Editing a minibinder against a bacterial AIG2-like protein

The target is a bacterial gamma-glutamylcyclotransferase AIG2-like domain-containing protein.

Target sequence: MLRPRPLFAYGTLQPGLAPAAIAALAARLRSAGEGRVRGVLYDLGPYPGVVLDPEAETWVFGTVLAVPDDSLLGELDRYEGPEFHRTETEALLTSGARLRCWIYEFRGNLRGAKIVVSGKWDGPLL

Starting binder sequence: MKKLTAEEVEDAMALNYKIYDEIKELAKKTGGKDPEIESILEILDEIQDNLQAELLELKIEAKEKQ

Modelled complex:
């Protein structure tokens, strides 16, 4: 049976960045490598948010994660909460391969949020 | 037994995507109403999903051997 569509993670679901509260969920996501999507990455404080934009001049970098089954996607939907919407995107692997992925796009209030110019979130700053 | 490498799967995915784009352009020229052309696009879509799933398994397997 084929796996569900993979997840492109750019924030707390990335390997090594998951807080303890979701470590069990994050452990069920297996890394298939690094990639990027077109959009703008915002620093929302304890976590980032992406706004997808196929016309953006910028990339958001992250990790492509294999999803074991659809029930995990349901659990992730509850964890991400109402301001994040699971949408479809096309991610580019470092090899250049194009993958159809799920992503949690931020649809909430950006007032006061700063753009992460590098496009890469490495966790909260020390 | 001829198992494709990740690179070979990626090459197949790139070719499938290119063919998809060319068939999509043909569909525009026919007004998007030819059911055989639409059926071809659905097949190419399914091939892409299958190749993508295989690529993911190969990538995971490679990382776990590291």
């Amino acid at each position: 049976m084929l796996r569900p569509r993979p997840l492109f993670a750019y924030g707390t679901l990335q390997p090594g960045l998951a807080p303890a509260a979701i470590a069990a969920l994050a452990a069920r996501l297996r890394s298939a490598g690094e990639g990027r999507v077109r959009g703008v990455l915002y620093d929302l404080g304890p976590y980032p948010g992406v706004v997808l934009d196929p016309e953006a001049e910028t990339w958001v970098f992250g990790t492509v994660l294999a999803v074991p089954d659809d029930s995990l996607l349901g659990e992730l939907d509850r964890y991400e909460g109402p301001e994040f919407h699971r949408t479809e995107t096309e991610a580019l692997l470092t090899s250049g391969a194009r993958l159809r992925c799920w992503i949690y796009e931020f649809r909430g209030n950006l007032r006061g949020a700063k753009i992460v110019v590098s496009g890469k979130w490495d966790g909260p700053l020390l | 037994m001829k198992k494709l490498t990740a690179e070979e799967v990626e090459d197949a995915m790139a070719l499938n995507y290119k063919i998809y784009d060319e068939i999509k352009e043909l569909a525009k020229k026919t007004g998007g109403k030819d059911p055989e052309i639409e059926s071809i696009l659905e097949i190419l879509d399914e091939i892409q999903d299958n190749l993508q799933a295989e690529l993911l398994e190969l990538k995971i397997e490679a990382k776990e051997k590291q």

The structures and binding effects described here are all predicted by a model, and none is an experimental finding.

We begin with Ile60His, which is predicted to weaken binding relative to the starting design, our first reference. Ile60, on the binder's second helix, rests against Arg30 and Ala32 in a target strand. With histidine, the model cannot place the binder confidently. A polar ring may be a poor match for this small patch of methyl and methylene groups.

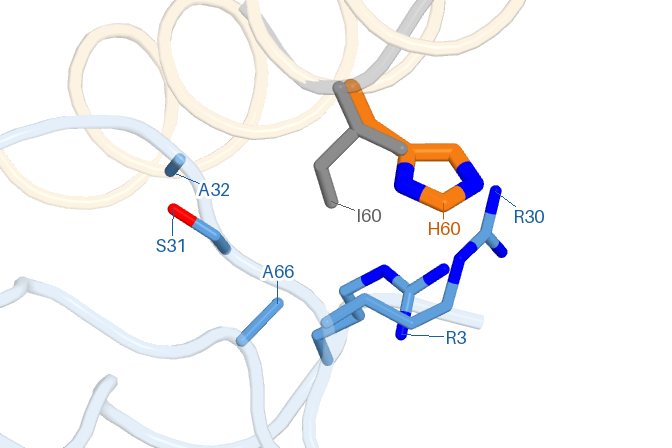
Ile60His, overlaid on the earlier pose near Arg30 and Ala32, with the old side chain gray, the new one orange and target residues blue. In every panel, a dashed line is a polar contact in that particular model; the description keeps to bonds found in a majority of the models.

Next comes Glu10Asp, and predicted binding is reduced. On the first helix, Glu10 hydrogen-bonds to the target's Ser95 and lies against Ala97. Aspartate keeps the charge but is a carbon shorter, and the pose becomes uncertain, suggesting that reach matters here.

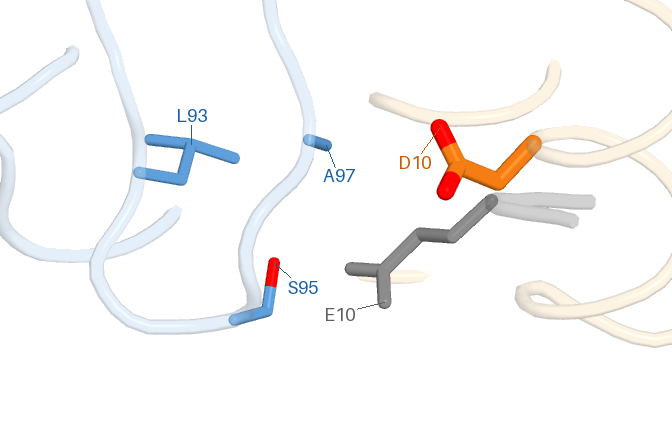
Glu10Asp beside the target's Leu93, Ser95 and Ala97.

The pair Lys59Val/Glu64Asp is predicted to be neutral. Valine touches the target's Ala32 as lysine did, and aspartate preserves the salt bridge to its Arg30. Some other contacts go, including the hydrogen bond from binder Tyr17 to target Arg98, at no apparent net cost. We keep the reference.

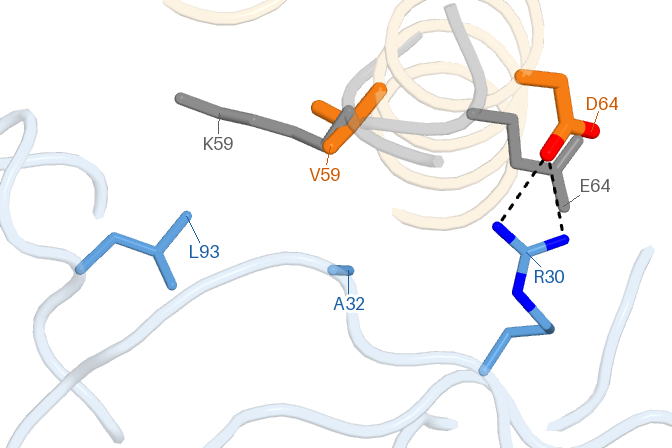
Lys59Val/Glu64Asp with target residues Arg30, Ala32 and Leu93.

Ile60Val gives a better predicted binder. Valine is still branched at the beta carbon and still meets the target's Arg30 and Ala32, with one methyl group less. The gain comes even though binder Glu57 loses its salt bridge to target Arg3. Perhaps the smaller side chain lets the helix settle more comfortably. This becomes the reference.

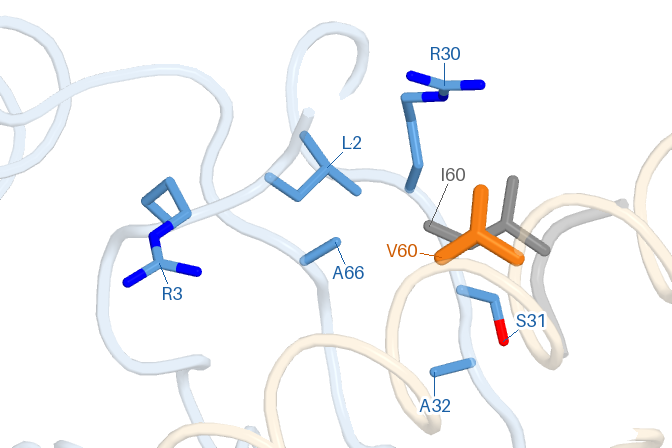
Ile60Val among target residues including Arg30, Ser31 and Ala32.

With Glu10Arg, the design is much less likely to bind, by the model. Glutamate's contacts with the target's Ser95 and Ala97 give way to an unresolved pose. Arginine is longer and reverses the charge, which plausibly sits badly with a target surface already rich in arginine.

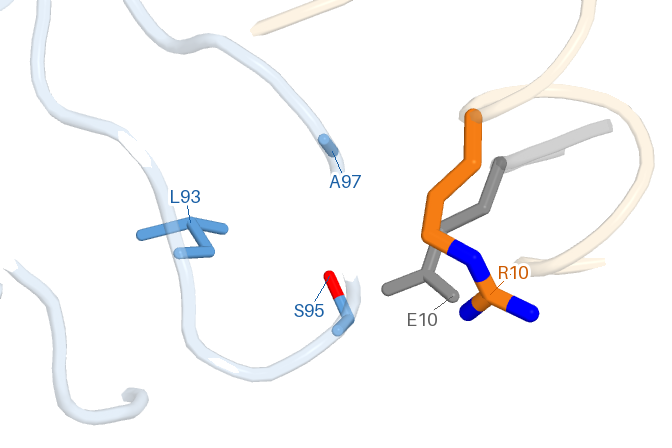
Glu10Arg near Leu93, Ser95 and Ala97 of the target.

Our next step, Lys63Leu/Glu64Phe, is predicted to be strongly deleterious. Toward the end of the second helix, Lys63 touched the target's Ser31 and Glu64 paired with its Arg30. The variant has no dependable pose. Phenylalanine cannot make that salt bridge, which is a reasonable suspicion, but we cannot separate the two edits.

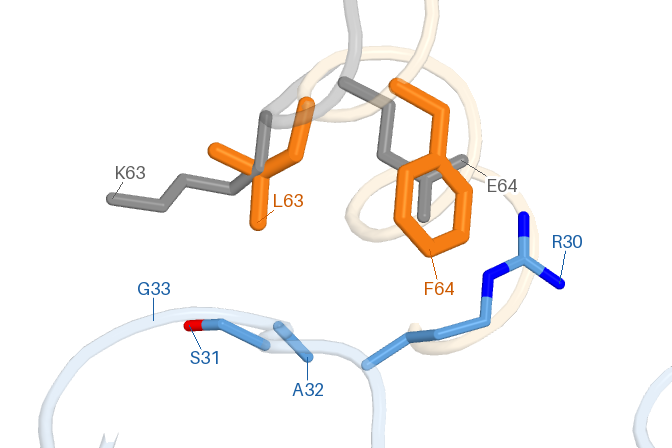
Lys63Leu/Glu64Phe, superposed on the earlier pose by target residues Arg30 to Gly33.

Val60Leu is predicted to weaken binding. Leucine keeps the contact with the target's Arg30 but loses Ala32. Binder Tyr17 also loses its hydrogen bond, and salt bridges gained with the target's Arg3 and Arg5 do not compensate. Leucine branches farther from the backbone than valine or isoleucine, so shape seems to matter beyond hydrophobicity.

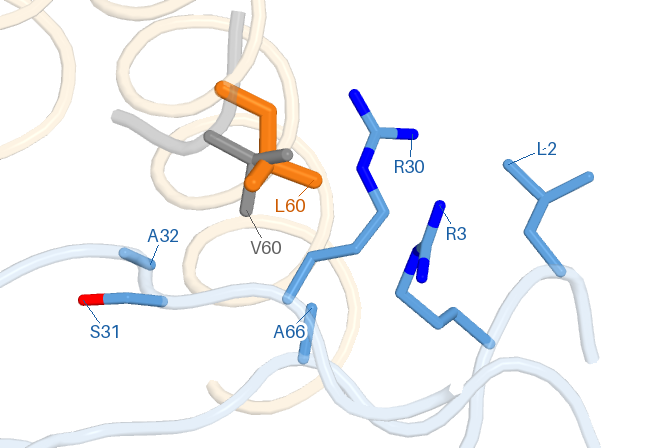
Val60Leu with target residues including Arg30, Ala32 and Ala66.

Now Lys63Ile, for which predicted binding is improved. Lysine touched the target's Ser31, while isoleucine touches Ala32 as well. A compact nonpolar side chain probably covers this stretch of strand better than a flexible charged one. We carry Ile63 forward with Val60.

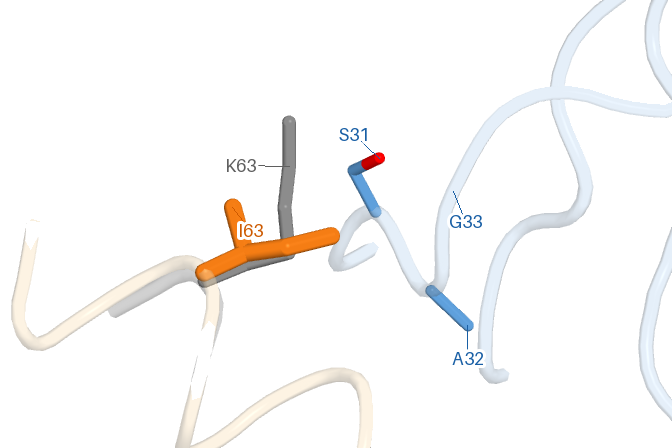
Lys63Ile next to the target's Ser31, Ala32 and Gly33.

Lys59Arg leaves predicted binding essentially unchanged. Arginine retains the positive charge and the contact with the target's Ala32, and extends to its Leu93. That extra touch is not enough to displace the reference.

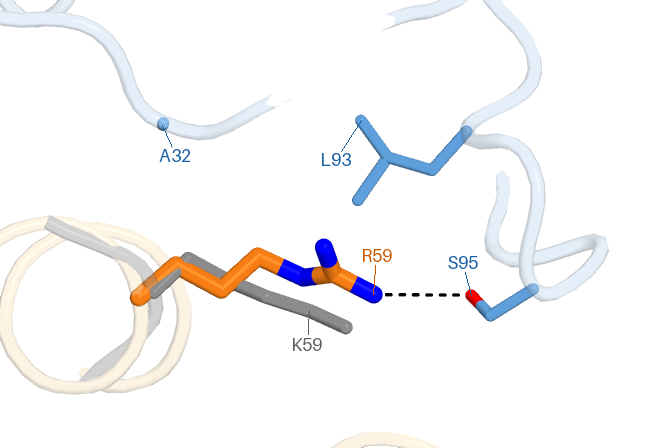
Lys59Arg with Ala32, Leu93 and Ser95 of the target.

Leu56Met is predicted to be neutral. Leucine, on the second helix, sits against the target's Pro6. The more flexible methionine also reaches Ala32, Val64 and Leu99, and binder Asp49 gains a salt bridge to target Arg5. The cost of ordering a flexible chain may offset the wider contact, and Leu56 stays.

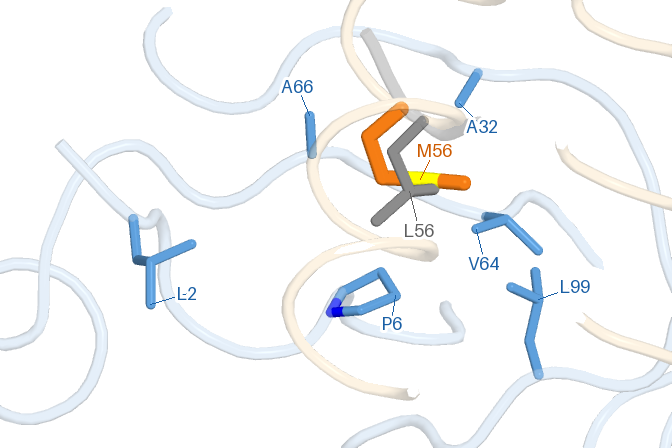
Leu56Met amid target residues including Pro6, Ala32, Val64 and Leu99.

For Leu56Met/Glu57Ile, predicted binding is again about the same. Methionine now lies against the target's Pro6, Ala32, Val64 and Ala66. Glu57 only grazed the target's first residue, and isoleucine finds no lasting partner, so its hydrophobic surface appears to go unused. Neither edit is kept.

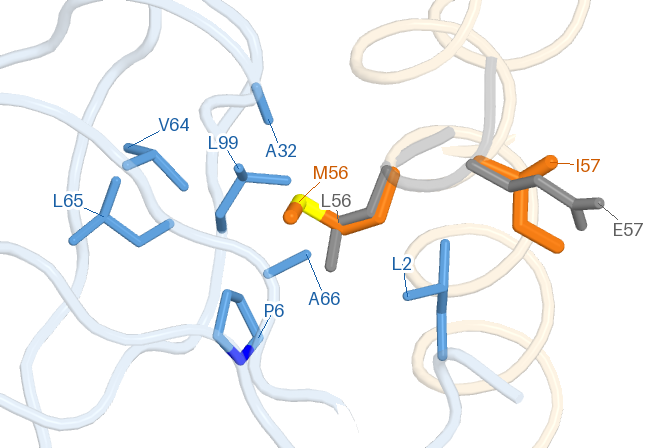
Leu56Met/Glu57Ile with target residues including Leu2, Pro6, Val64 and Ala66.

Back on the first helix, Tyr17Trp is predicted to strengthen binding. Tyrosine lay against the target's Arg98 and hydrogen-bonded to it. Tryptophan spreads across Glu90, Arg98 and Arg100 and bonds to the Arg98 backbone. A broad indole ring suits arginine, offering a flat surface and possible cation–pi attraction.

The binder's neighboring residues respond too. Tyr20 hydrogen-bonds to Arg100, Asp21 forms a salt bridge with Arg98, and Gln48 bonds to the Arg98 backbone, although Asp49 loses its salt bridge to Arg100. Trp17 joins the reference.

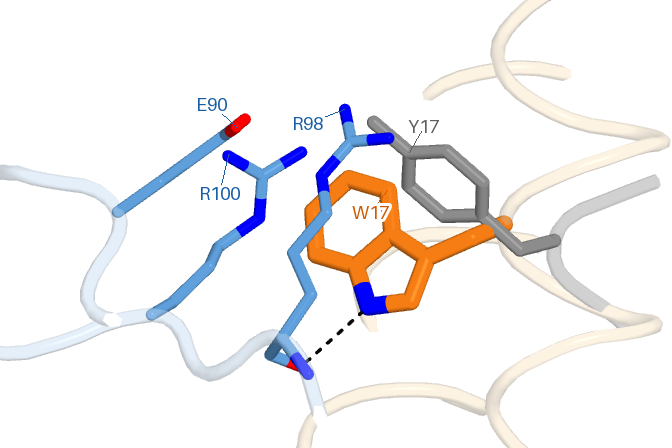
Tyr17Trp against the target's Glu90, Arg98 and Arg100.

Leu55Gln/Val60Trp makes a much poorer predicted binder. Leu55 only brushed the target's Leu93, Ala97 and Leu99, and glutamine just brushes Leu99. Trp60 touches Arg30 and Ala66 but leaves Ala32. Farther off, binder Glu10 loses its contacts, and binder Asp45 comes near the like-charged target Glu88. The bulky ring may be shifting the binder, though the polar edit at 55 could contribute.

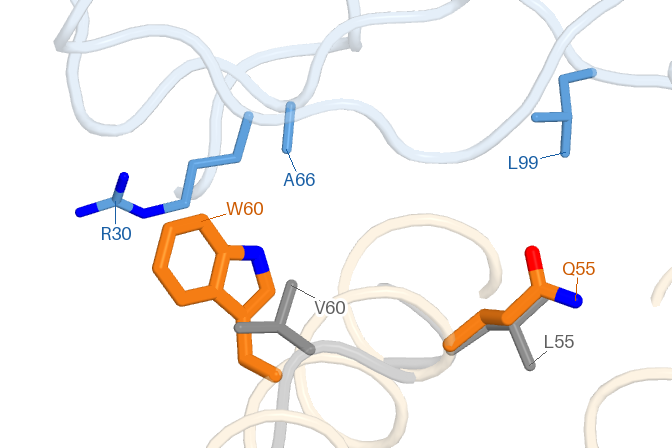
Leu55Gln/Val60Trp near target Arg30, Ala66 and Leu99, with the old binder overlaid on the new pose.

We return to Lys59Arg, now with Trp17 present, and it is predicted to be neutral. Besides touching the target's Ala32 and Leu93, arginine hydrogen-bonds to the Ala32 backbone. An exposed hydrogen bond must compete with water, which may be why it buys so little. The reference stands.

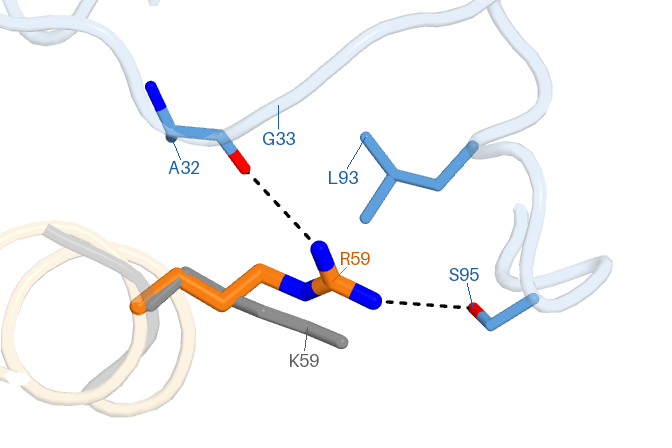
Lys59Arg alongside target residues Ala32, Gly33, Leu93 and Ser95.

The combination Glu57Lys/Lys59Arg is predicted to be beneficial. Arg59 makes the same contacts as in the previous step, so the difference points to Lys57, alone or together with arginine. Yet Lys57 merely skims the target's Leu2, much as glutamate skimmed Arg3, and its own contacts do not explain the gain.

Elsewhere, binder Asp49 and Ala53 now rest against the target's Pro4, and Gln52 bonds to that proline's backbone, while Gln48 loses its bond to Arg98. The benefit may come from a better seating of the target's N-terminal loop. Both edits enter the reference.

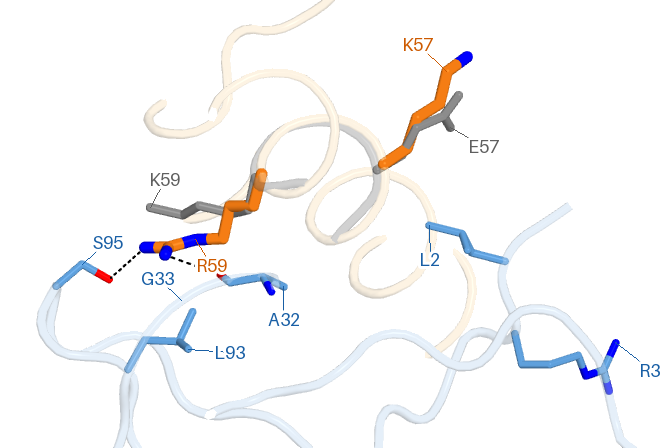
Glu57Lys/Lys59Arg with target residues including Leu2, Arg3, Ala32 and Leu93.

We revisit Glu10Asp on this background, and predicted binding is sharply reduced. This time aspartate does keep the hydrogen bond to the target's Ser95 and the contact with Ala97. But the binder's contacts with Pro4 disappear, and others appear, including a salt bridge from Asp49 to target Arg100. Perhaps the shorter side chain holds on only by pulling the binder out of position.

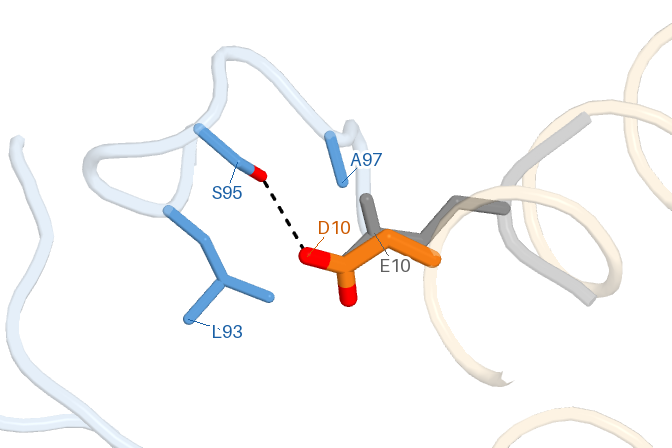
Glu10Asp and the target's Leu93, Ser95 and Ala97.

With Ile19Leu, predicted binding is unchanged. Neither side chain makes a sustained contact with the target from this spot on the first helix, so a conservative swap presumably has little to alter. We keep Ile19.

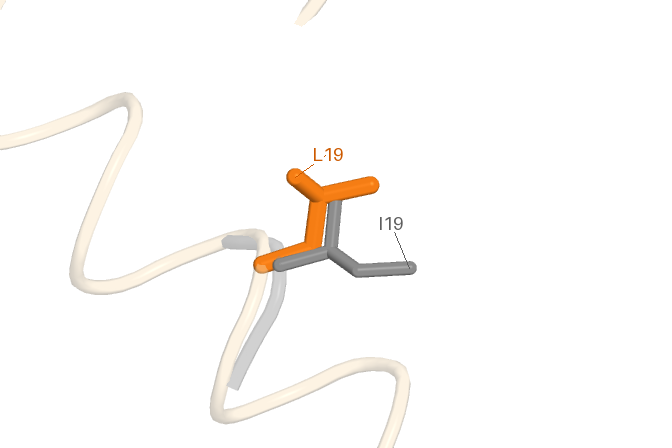
Ile19Leu, with no target residue close enough to be drawn.

Asp49Asn is less likely to bind than the reference, by the model. Aspartate rested against the target's Pro4, whereas asparagine only glances off Arg5. Binder Gln48 regains its backbone bond, but Met13 loses target Leu99 and Trp17 loses target Glu90. Since the two side chains are similar in size, the negative charge may be what helps near the target's arginines.

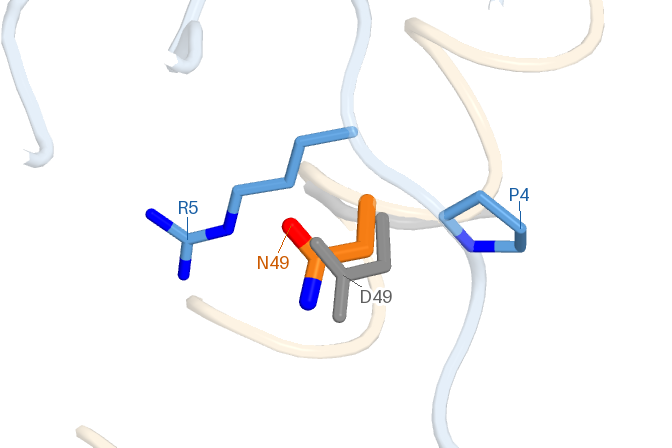
Asp49Asn by the target's Pro4 and Arg5.

Asp45Leu/Arg59Phe is predicted to weaken binding greatly, and the model settles on no reliable pose. Asp45 formed a salt bridge with the target's Arg100, and Arg59 bonded to the Ala32 backbone while touching Leu93. Neither new side chain can supply those polar interactions. Position 59 tolerated valine in an earlier pair, which casts some suspicion on losing Asp45, but phenylalanine's bulk could equally be responsible.

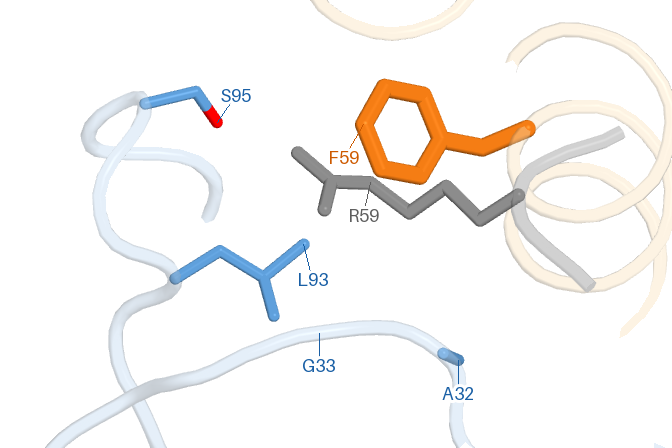
Arg59Phe, overlaid on the earlier pose near target Ala32, Gly33, Leu93 and Ser95.

The best design overall therefore carries Tyr17Trp/Glu57Lys/Lys59Arg/Ile60Val/Lys63Ile. It is a far better predicted binder than the starting design, and its interface is modelled with confidence.

Final binder sequence: MKKLTAEEVEDAMALNWKIYDEIKELAKKTGGKDPEIESILEILDEIQDNLQAELLKLRVEAIEKQ

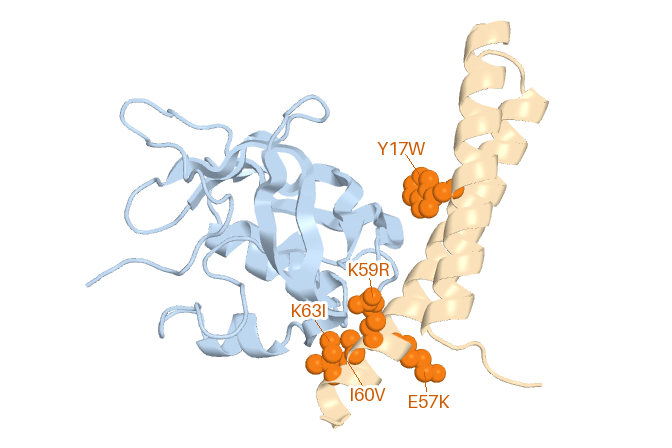
The final complex, with the target pale blue, the binder pale orange and the side chains that differ from the start as orange spheres.

So what does this target want? Around its Arg98 and Arg100, the predictions favor a broad aromatic side chain at binder position 17, supported by Tyr20 and the acidic Asp21 and Asp45. The binder's Met13 and Gln52 cover target Leu99, and Gln52 also bonds to the target backbone at Pro4 and Arg100. At binder position 10 they favor glutamate, reaching to the target's Ser95, over either aspartate or arginine.

Along the target strand from Arg30 to Ala32, they favor compact, beta-branched hydrophobic residues, valine at binder position 60 and isoleucine at 63, with an acid at 64 facing Arg30. By the target's N-terminal loop, they favor aspartate at binder position 49 and accept leucine or methionine at 56. Lys57 and Arg59 are favored as a pair, although Arg59 alone is neutral.

The predictions argue against histidine or leucine at binder position 60, and against removing the charge at 49. Tryptophan at 60 and hydrophobic replacements for the acids at 45 and 64 also warrant caution, though each was tried only alongside another edit. And extra contacts alone are no promise of a better predicted binder, so judge each edit by how the whole interface responds.